The target is a CBS domain-containing protein from Piscirickettsiaceae.

Target sequence: MFIVYSPEGRNRIGQPDPARQPLRVDRTKPSSEVEESPDFPMPQASTSHASGGAQAAAHYASVQEEHARRVVVKIGEIMSSPVVTATPDMPLVEAWQRMQDRKINHLPVINEVTRGVIGLVSSHLILMHAIVDENNQLLLENSVSTVADVMETSVLTTRAETDIRRAAQAMSVYEIGCLPIMDDQEHLTGMVTLSDIVKRLGEEPPLEIYA

Starting nanobody, numbered sequentially along its chain: QVQLVESGGGLVQAGGSLRLSCAASGRTSSIYAMGWFRQAPGKEREIVGAILWKYGVTYYADSVRGRVTISRDYAQNTVYLQMNSLKPEDTAVYYCAAGLSGPGRGRRREENYDYWGQGTQVTVSS

Here is the predicted structure of the unmutated complex.
Amino acid sequence: MFIVYSPEGRNRIGQPDPARQPLRVDRTKPSSEVEESPDFPMPQASTSHASGGAQAAAHYASVQEEHARRVVVKIGEIMSSPVVTATPDMPLVEAWQRMQDRKINHLPVINEVTRGVIGLVSSHLILMHAIVDENNQLLLENSVSTVADVMETSVLTTRAETDIRRAAQAMSVYEIGCLPIMDDQEHLTGMVTLSDIVKRLGEEPPLEIYA
Amino acid sequence: QVQLVESGGGLVQAGGSLRLSCAASGRTSSIYAMGWFRQAPGKEREIVGAILWKYGVTYYADSVRGRVTISRDYAQNTVYLQMNSLKPEDTAVYYCAAGLSGPGRGRRREENYDYWGQGTQVTVSS
Repeated sequence: MFIVYSPEGRNRIGQPDPARQPLRVDRTKPSSEVEESPDFPMPQASTSHASGGAQAAAHYASVQEEHARRVVVKIGEIMSSPVVTATPDMPLVEAWQRMQDRKINHLPVINEVTRGVIGLVSSHLILMHAIVDENNQLLLENSVSTVADVMETSVLTTRAETDIRRAAQAMSVYEIGCLPIMDDQEHLTGMVTLSDIVKRLGEEPPLEIYA
Repeated sequence: QVQLVESGGGLVQAGGSLRLSCAASGRTSSIYAMGWFRQAPGKEREIVGAILWKYGVTYYADSVRGRVTISRDYAQNTVYLQMNSLKPEDTAVYYCAAGLSGPGRGRRREENYDYWGQGTQVTVSS
């Protein structure tokens, strides 16, 4: 499950709004964009895929074991926790220093009262408004000073139960490098980056390809 | 700076369809949302709908809900407004607008949009 947090609230991705569906007469979609959508309905399929096909599993084990068995890695197995965060009022210099000290490139921005995610700041976003001098010191433009000045305010999030391939697909489709992980109470519980996914893939046999 | 160019306006009969396009150029990487607005003669400009630029999440004003669709081509920096079942009341100048990220800035309010196109006329005959 993927949810976008924005100033107007939250929206689930991949579930069409019935009131916004195009009319039947219009056959042409105006956009080539592919929204993330389920490959199949998820009602009872996950519970019915148990090993009732023991003969098929035995056949696959001889030749295509990784295809038949599928290595399922959930985001919760590779996510960073606890998460290093920022606040909207945090000075950019401080946010930058935290990134350097922890060797990380992304900080979720939280509202300290609600503990909800309200933004995302990255080293890339900071460097769009700054340069790094020879002493690794951040030199900001005159118009920016805090995390709120540069943070993205629409933030894609997911759950710890999300499959690693689905997370990688979302990162590819939306051209993002990280996903904050939220629980059922909408609290931030973890963070996963594209680098974390790549590291996990490097632990697999060389023939395994996640997408 | 961001420049916006609308196209696709024109004359259409009631019940017909029209697709507006808006191409964005310049510093488009900071765009938070793209919006469509319209202004009928003698009326205040009003929102038609908006889209979160990166994630494609749409919003529609109640007056057009179910009759319009906003989509975008992220690679071409273009946003579209598909209008169906057009009524004479939809006659207006339609404006594309782009809003940049900022604290507390949403996509539903006109004051949150920083760059505006020159507009394209849509005329719906009865």

All structures and all effects of substitutions described here come from computational prediction, not from measurement.

## Round 1: positions 29, 55 and 59

The starting nanobody, the first parent sequence, receives methionine in place of Ser29, phenylalanine in place of Tyr55 and isoleucine in place of Tyr59. The variant is expected to be a weaker binder and is set aside.

Tyr55, in CDR2, lies against a largely hydrophobic target patch formed by Val4, Ser154, Leu156 and Tyr174. Phenylalanine keeps these partners and adds Val155 and Ile176. Met29 makes no lasting contact, while Ile59 reaches target Glu8. However, the nanobody shifts, and its Arg107 loses a salt bridge to that glutamate, which may outweigh the extra packing.

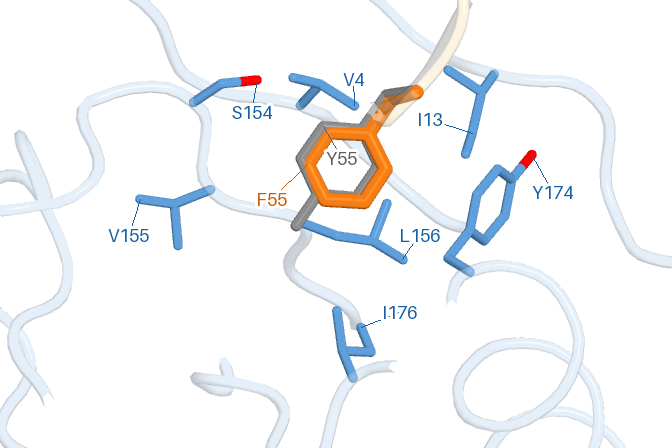
Phenylalanine (orange) in place of Tyr55 (gray), with target residues including Val4, Leu156 and Tyr174 in blue. Each close-up shows one of several predicted models, with close polar atoms joined by dashes; some don't hold up in repeat predictions, and the text doesn't count them.

## Round 2: positions 55, 56 and 106

With phenylalanine in place of Tyr55, threonine in place of Gly56 and arginine in place of Gly106, a weaker binder is expected, so the parent sequence stays.

Phe55 again covers more of the patch, Thr56 grazes target Tyr174, and Arg106 rests against target Pro7 and Glu8. Elsewhere, the binder's Lys54, Pro103 and Arg108 lose packing. Local gains can come at a cost across the interface.

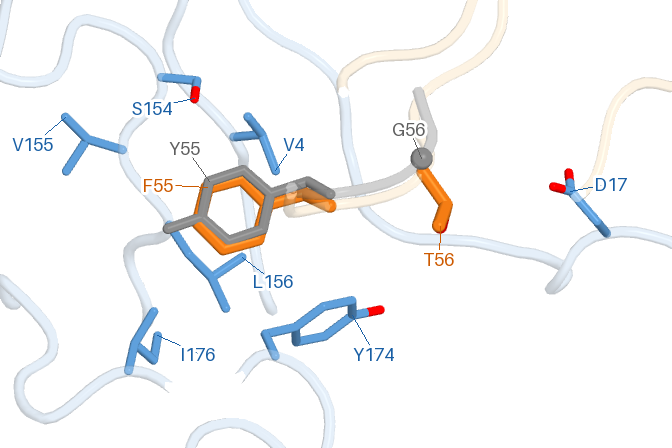
Phenylalanine in place of Tyr55 and threonine in place of Gly56, near target Val4, Leu156 and Tyr174.

## Round 3: positions 32, 55 and 101

This round puts glycine in place of Tyr32, tryptophan in place of Tyr55 and tyrosine in place of Ser101. The result is expected to be a weaker binder and is dropped.

Tyr32, in CDR1, touches target Pro7 and Ser154 and hydrogen-bonds to Glu8; glycine does none of this. Trp55 and Tyr101 add hydrogen bonds to target Ser154 and Glu152 respectively, but the binder's Lys54 loses its salt bridge to Glu152. The additions apparently fail to compensate.

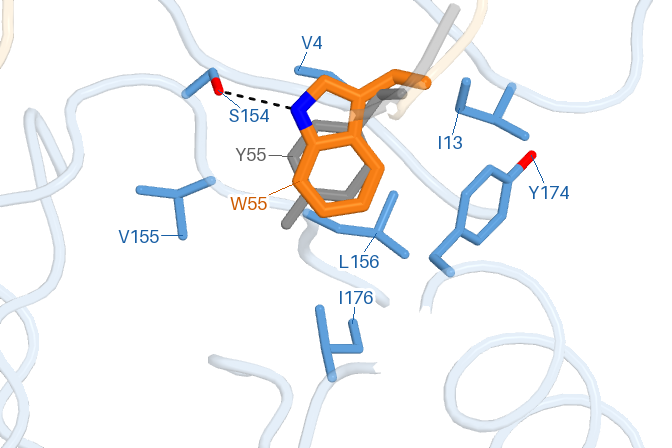
Tryptophan in place of Tyr55, beside target Val4, Ser154, Leu156 and Tyr174.

## Round 4: positions 54, 55, 57 and 107

The substitutions are arginine in place of Lys54, phenylalanine in place of Tyr55, and methionine in place of both Val57 and Arg107. Expected to be a stronger binder, this variant becomes the parent sequence.

Arg54 keeps the salt bridge to target Glu152 and adds hydrogen bonds to the backbone of Tyr174 and Glu175. Its broad guanidinium group can donate in several directions, which plausibly suits this site. Met57 retains target Asn11 and extends to Val4, while Phe55 keeps tyrosine's partners. Met107 gives up the salt bridge to target Glu8 but preserves the packing and backbone hydrogen bond.

In the adjusted pose, the binder's Arg27, Tyr32 and Leu52 gain contacts with target Met128, Ser6 and Glu8 respectively. No single substitution can take the credit.

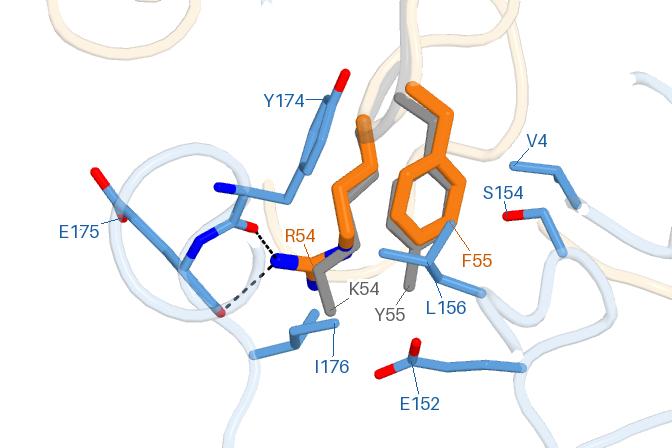
Arginine in place of Lys54 and phenylalanine in place of Tyr55, with target Glu152, Tyr174 and Glu175.

## Round 5: positions 29, 52, 54 and 57

Aspartate in place of Ser29, tyrosine in place of Leu52, lysine in place of Arg54 and leucine in place of Met57 give what is expected to be a much weaker binder. None is kept.

Lys54 holds neither the salt bridge to target Glu152 nor arginine's backbone hydrogen bonds. Leu57 keeps methionine's partners. Tyr52 spreads onto target Ser6 and Ser154 as the binder's Tyr32 leaves Ser6 and Pro7, suggesting that the rings compete for space. Asp29 finds no stable partner.

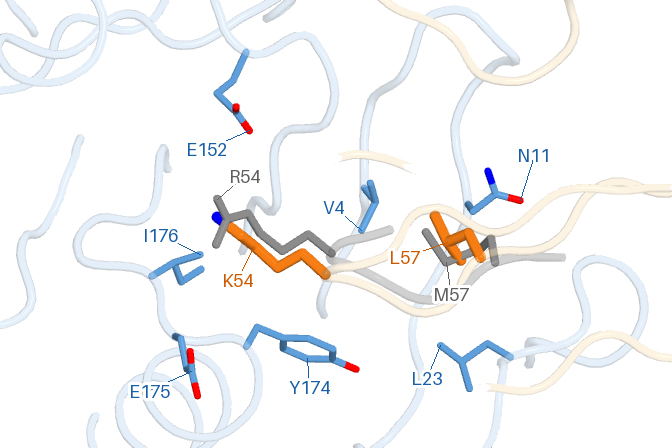
Lysine in place of Arg54 and leucine in place of Met57, with target Val4, Asn11, Glu152 and Tyr174.

## Round 6: positions 32, 51 and 101

Here the nanobody has histidine in place of Tyr32, tyrosine in place of Ile51 and leucine in place of Ser101. A far weaker binder is expected, and the parent sequence stands.

His32 only brushes target Thr153 and Ser154, abandoning Ser6, Pro7 and Glu8. The smaller ring probably lacks tyrosine's reach. Position 51 remains out of steady contact, and Leu101 merely skims target Glu152.

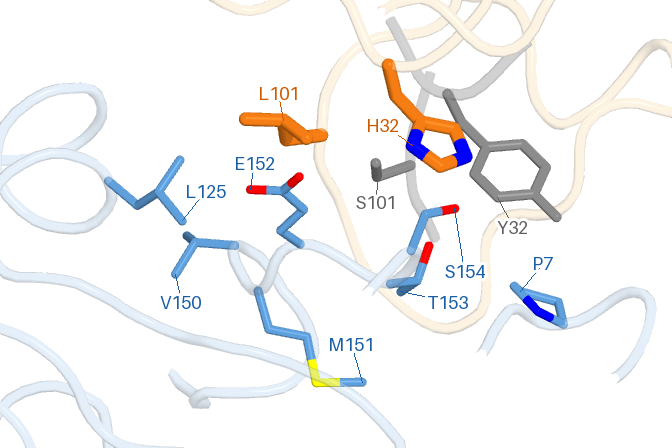
Histidine in place of Tyr32 and leucine in place of Ser101, near target Pro7, Glu152, Thr153 and Ser154.

## Round 7: positions 55, 56, 102 and 104

The variant carries tyrosine in place of Phe55, proline in place of Gly56, threonine in place of Gly102 and isoleucine in place of Gly104. It is expected to be a much weaker binder and is discarded.

Tyr55 keeps the same partners, and the others add packing: Pro56 on target Tyr174, Thr102 on Asp149, and Ile104 on Met151 and Thr153. Yet the nanobody moves, and its Tyr32 loses the hydrogen bond to target Glu8. Glycine permits backbone shapes that other residues resist, so these loops may be strained.

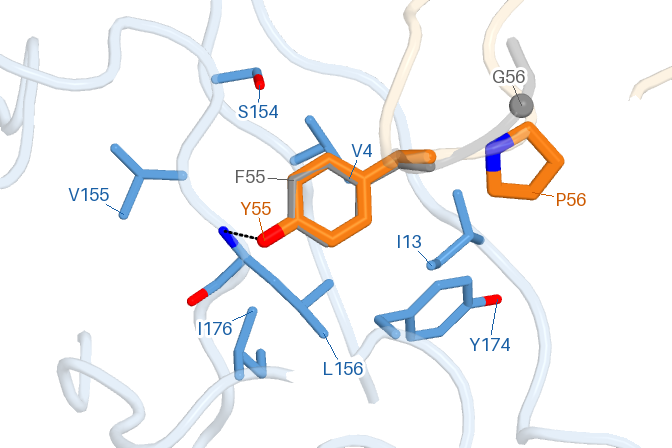
Tyrosine in place of Phe55 and proline in place of Gly56, beside target Val4, Leu156 and Tyr174.

## Round 8: positions 29, 56, 101 and 102

Lysine in place of Ser29 comes with arginine in place of Gly56, aspartate in place of Ser101 and histidine in place of Gly102. The expectation is a far weaker binder, leaving the parent sequence unchanged.

The original residues are small and touch the target lightly at most. Crowding or misplaced charge is possible, but the variant cannot be placed reliably on the target, so contacts offer no explanation.

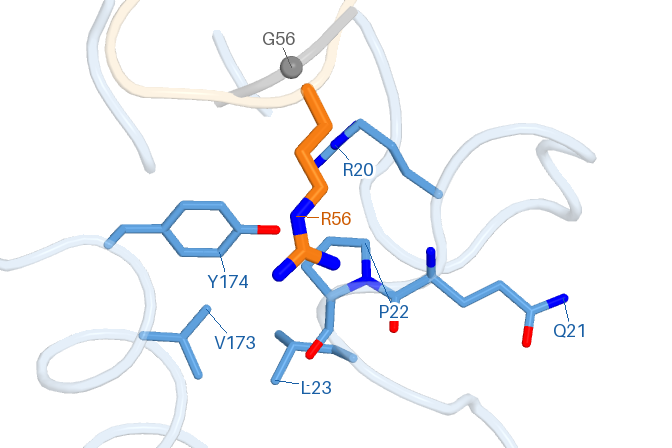
Arginine in place of Gly56, overlaid on the parent's pose near target Arg20, Leu23 and Tyr174.

## Round 9: positions 29, 55 and 102

With valine in place of Ser29, glutamine in place of Phe55 and aspartate in place of Gly102, the nanobody is expected to be a much weaker binder and goes no further.

No dependable pose emerges. Polar, flexible glutamine is probably a poor replacement for a ring lying against target Val4, Leu156 and Tyr174, although the other substitutions could also be responsible.

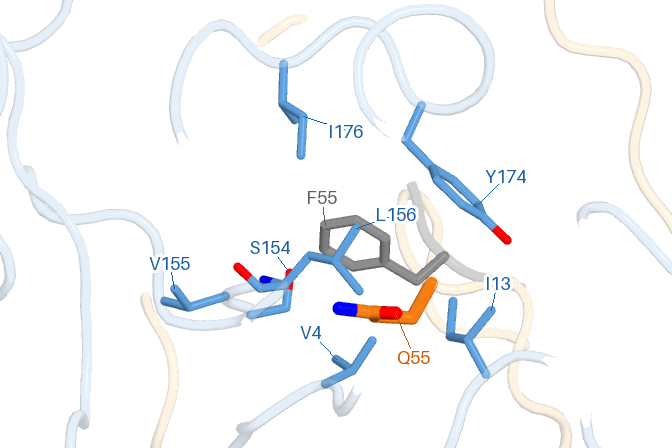
Glutamine in place of Phe55, overlaid on the parent's pose beside target Val4, Leu156 and Tyr174.

## Round 10: positions 29, 52, 102 and 103

This round brings valine in place of Ser29, aspartate in place of Leu52, alanine in place of Gly102 and isoleucine in place of Pro103. A much weaker binder is expected, so the parent sequence holds.

Asp52 hydrogen-bonds to target Ser154 but loses leucine's contact with Glu8, whose like charge may repel it. In CDR3, Pro103's packing against target Ala148 and Met151 gives way to glancing contacts from Ala102 and Ile103 around target Asp149. Val29 has no steady partner, and the binder's Tyr32 slips off target Ser6 and Pro7.

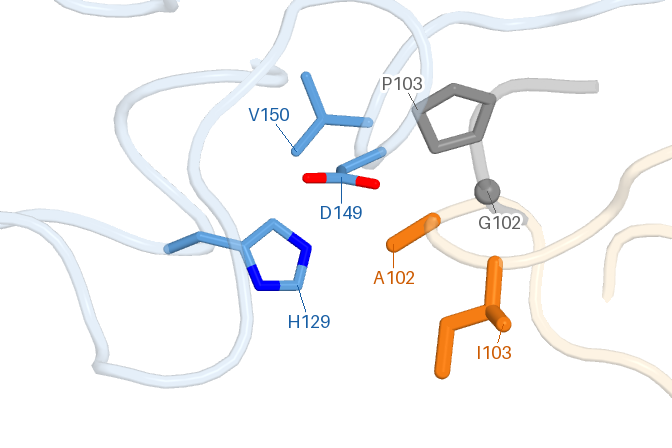
Isoleucine in place of Pro103 and alanine in place of Gly102, with the parent overlaid on the new pose near target His129, Asp149 and Val150.

## Round 11: positions 29, 55 and 103

The nanobody takes lysine in place of Ser29, tyrosine in place of Phe55 and leucine in place of Pro103. It is expected to be a stronger binder and becomes the parent sequence.

Whereas Ser29 only grazes target Met128, the longer, positively charged Lys29 forms a salt bridge with target Glu175. Tyr55 keeps the same patch, Leu103 retains target Met151 but not Ala148, and Arg54 gains packing against target Tyr174. Adding a charge pair without moving the nanobody is a plausible explanation, though it is not isolated. Lys29 also appears in round 8, so it is not sufficient in every setting.

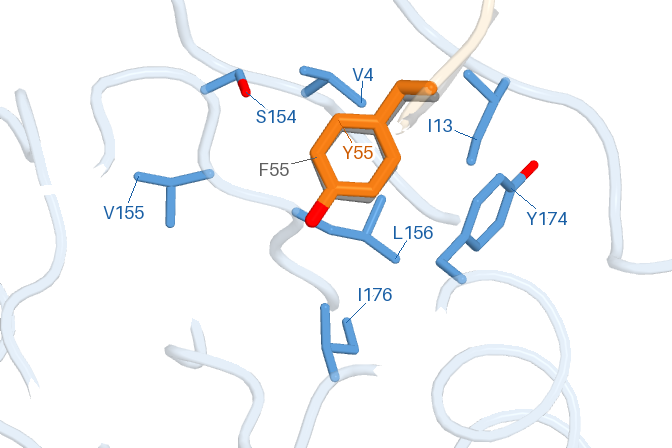
Tyrosine in place of Phe55, with target Val4, Ser154, Leu156 and Tyr174.

## Round 12: positions 29, 54, 102 and 103

Arginine in place of Lys29, asparagine in place of Arg54, serine in place of Gly102 and proline in place of Leu103 are expected to make a weaker binder. They are not carried forward.

Arg29 lies against target His124 instead of pairing with Glu175. Short, neutral Asn54 loses arginine's network around target Glu152 and makes a backbone hydrogen bond to target Arg20. Ser102 contributes little contact, and Pro103 regains target Ala148. The missing salt bridges probably contribute to the decline.

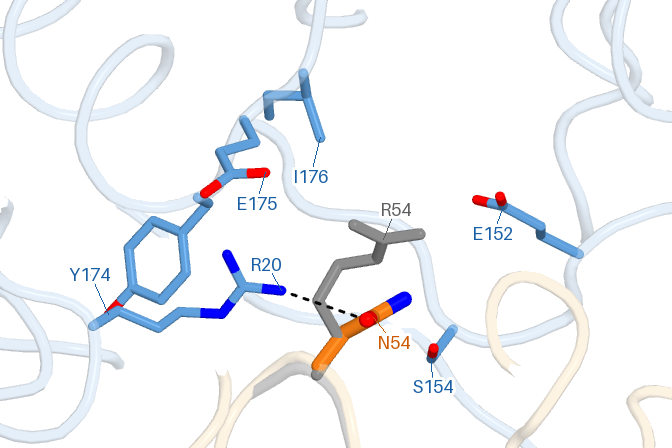
Asparagine in place of Arg54, with target Arg20, Glu152, Tyr174 and Glu175.

## Round 13: positions 32, 102, 103 and 107

The substitutions are leucine in place of Tyr32, tyrosine in place of Gly102, valine in place of Leu103 and asparagine in place of Met107. Expected to be a far weaker binder, the variant is dropped.

Its placement is too uncertain to read contacts from. In the parent sequence, both Tyr32 and Met107 engage target Glu8, and leucine cannot supply tyrosine's side-chain hydrogen bond. Bulk at position 102 may add to the cost.

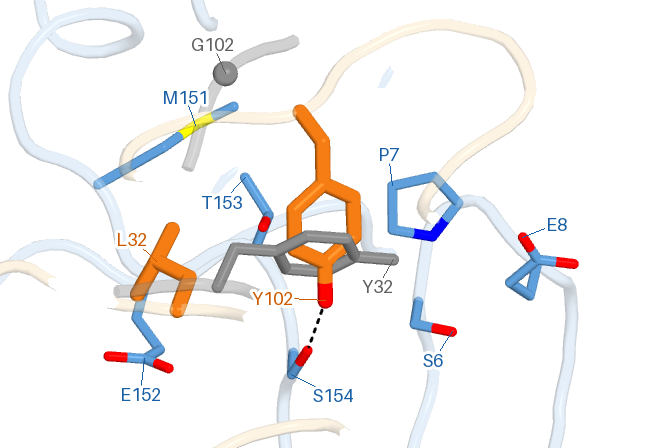
Leucine in place of Tyr32 and tyrosine in place of Gly102, with target Pro7, Glu8, Thr153 and Ser154.

## Round 14: positions 101, 104 and 108

CDR3 receives aspartate in place of Ser101, leucine in place of Gly104 and glutamine in place of Arg108. A much weaker binder is expected, and the parent sequence remains.

Asp101 hydrogen-bonds to target Thr153, and Leu104 takes over target Met151 from Leu103 as the pose changes. Gln108, however, loses arginine's salt bridge to target Glu8. Removing positive charge there while placing negative charge against target Glu152 may outweigh the new hydrogen bonds.

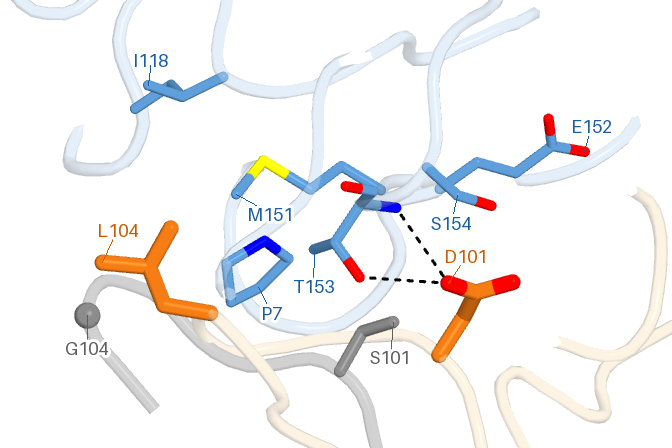
Aspartate in place of Ser101 and leucine in place of Gly104, beside target Met151, Glu152 and Thr153.

## Round 15: positions 29, 54 and 107

With serine in place of Lys29, lysine in place of Arg54 and tryptophan in place of Met107, the variant is expected to be a far weaker binder and is set aside.

Without a trustworthy pose, the cause is uncertain. The reversions remove the side chains that pair with target Glu175 and bond to its backbone, while tryptophan may be too bulky beside target Glu8.

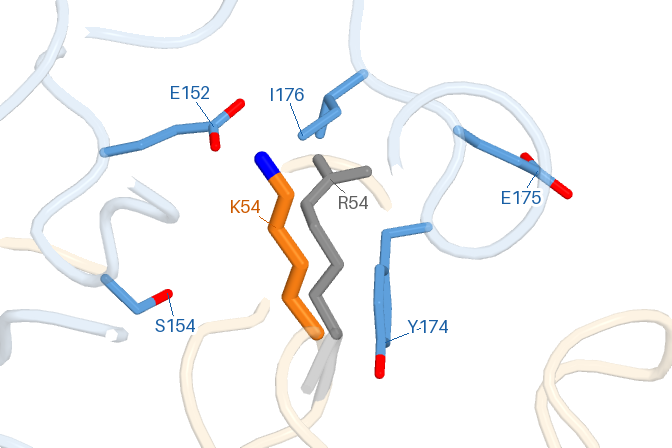
Lysine in place of Arg54, overlaid on the parent's pose near target Glu152, Tyr174 and Glu175.

## Round 16: positions 55, 102, 104 and 106

This variant has arginine in place of Tyr55, alanine in place of Gly102, tyrosine in place of Gly104 and aspartate in place of Gly106. It is expected to be a much weaker binder and is not kept.

Again there is no reliable pose to interpret. In the parent's arrangement, Arg55 would bring charge onto the hydrophobic patch, and Asp106 would sit near the like charge of target Glu8. Losing the glycines could also reshape CDR3.

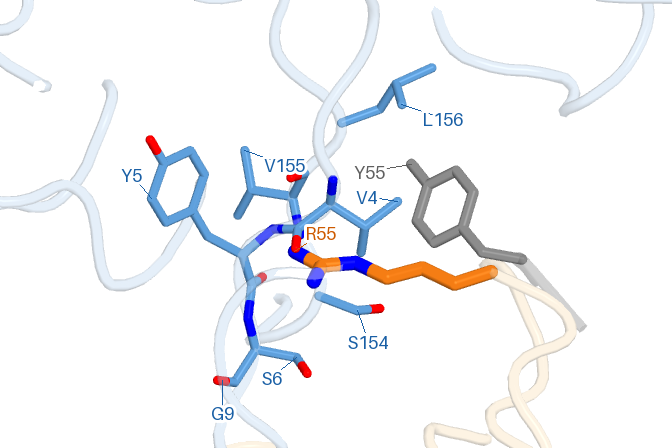
Arginine in place of Tyr55, overlaid on the parent's pose with target Val4, Ser154 and Leu156.

## What the predictions favor

The best design comes from round 11 and is expected to be a much stronger binder than the starting nanobody, with a confidently predicted interface. It carries Lys29, Arg54, Met57, Leu103 and Met107, with position 55 back at tyrosine.

Final sequence: QVQLVESGGGLVQAGGSLRLSCAASGRTKSIYAMGWFRQAPGKEREIVGAILWRYGMTYYADSVRGRVTISRDYAQNTVYLQMNSLKPEDTAVYYCAAGLSGLGRGMRREENYDYWGQGTQVTVSS

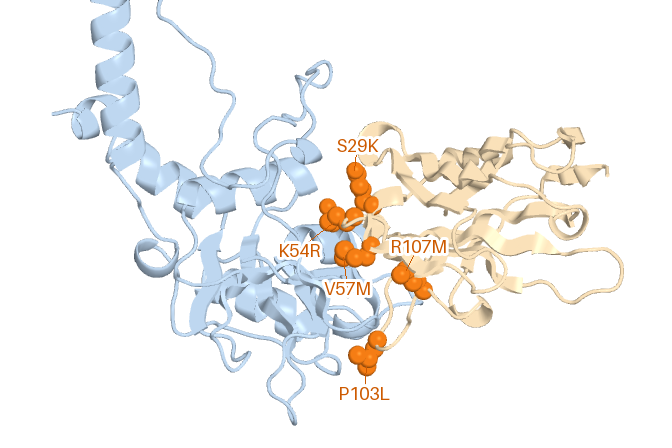
The final complex, with the target pale blue, the binder pale orange and side chains that differ from the start as orange spheres.

Because substitutions always come in groups, preferences at single positions are inferences. The predictions favor long, positive side chains facing the target's glutamates: Lys29 at Glu175, Arg108 at Glu8, and Arg54 at Glu152, where it also bonds to the target backbone.

They also favor aromatic rings at binder positions 32 and 55. Tyr32 spans target Ser6, Pro7 and Ser154 while hydrogen-bonding to Glu8. Either tyrosine or phenylalanine at 55 covers target Val4, Ser154, Leu156 and Tyr174. Nonpolar side chains complete the interface: Met57 against target Val4, Asn11 and Ile13, Leu103 against Met151, and Met107 against Glu8.

The predictions disfavor variants that replace Tyr32 or Arg54, put a nonaromatic polar residue at 55, add acidic side chains near the target's glutamates, or replace the loop glycines at 56, 102, 104 and 106. New contacts appear most useful when the existing interface stays largely intact.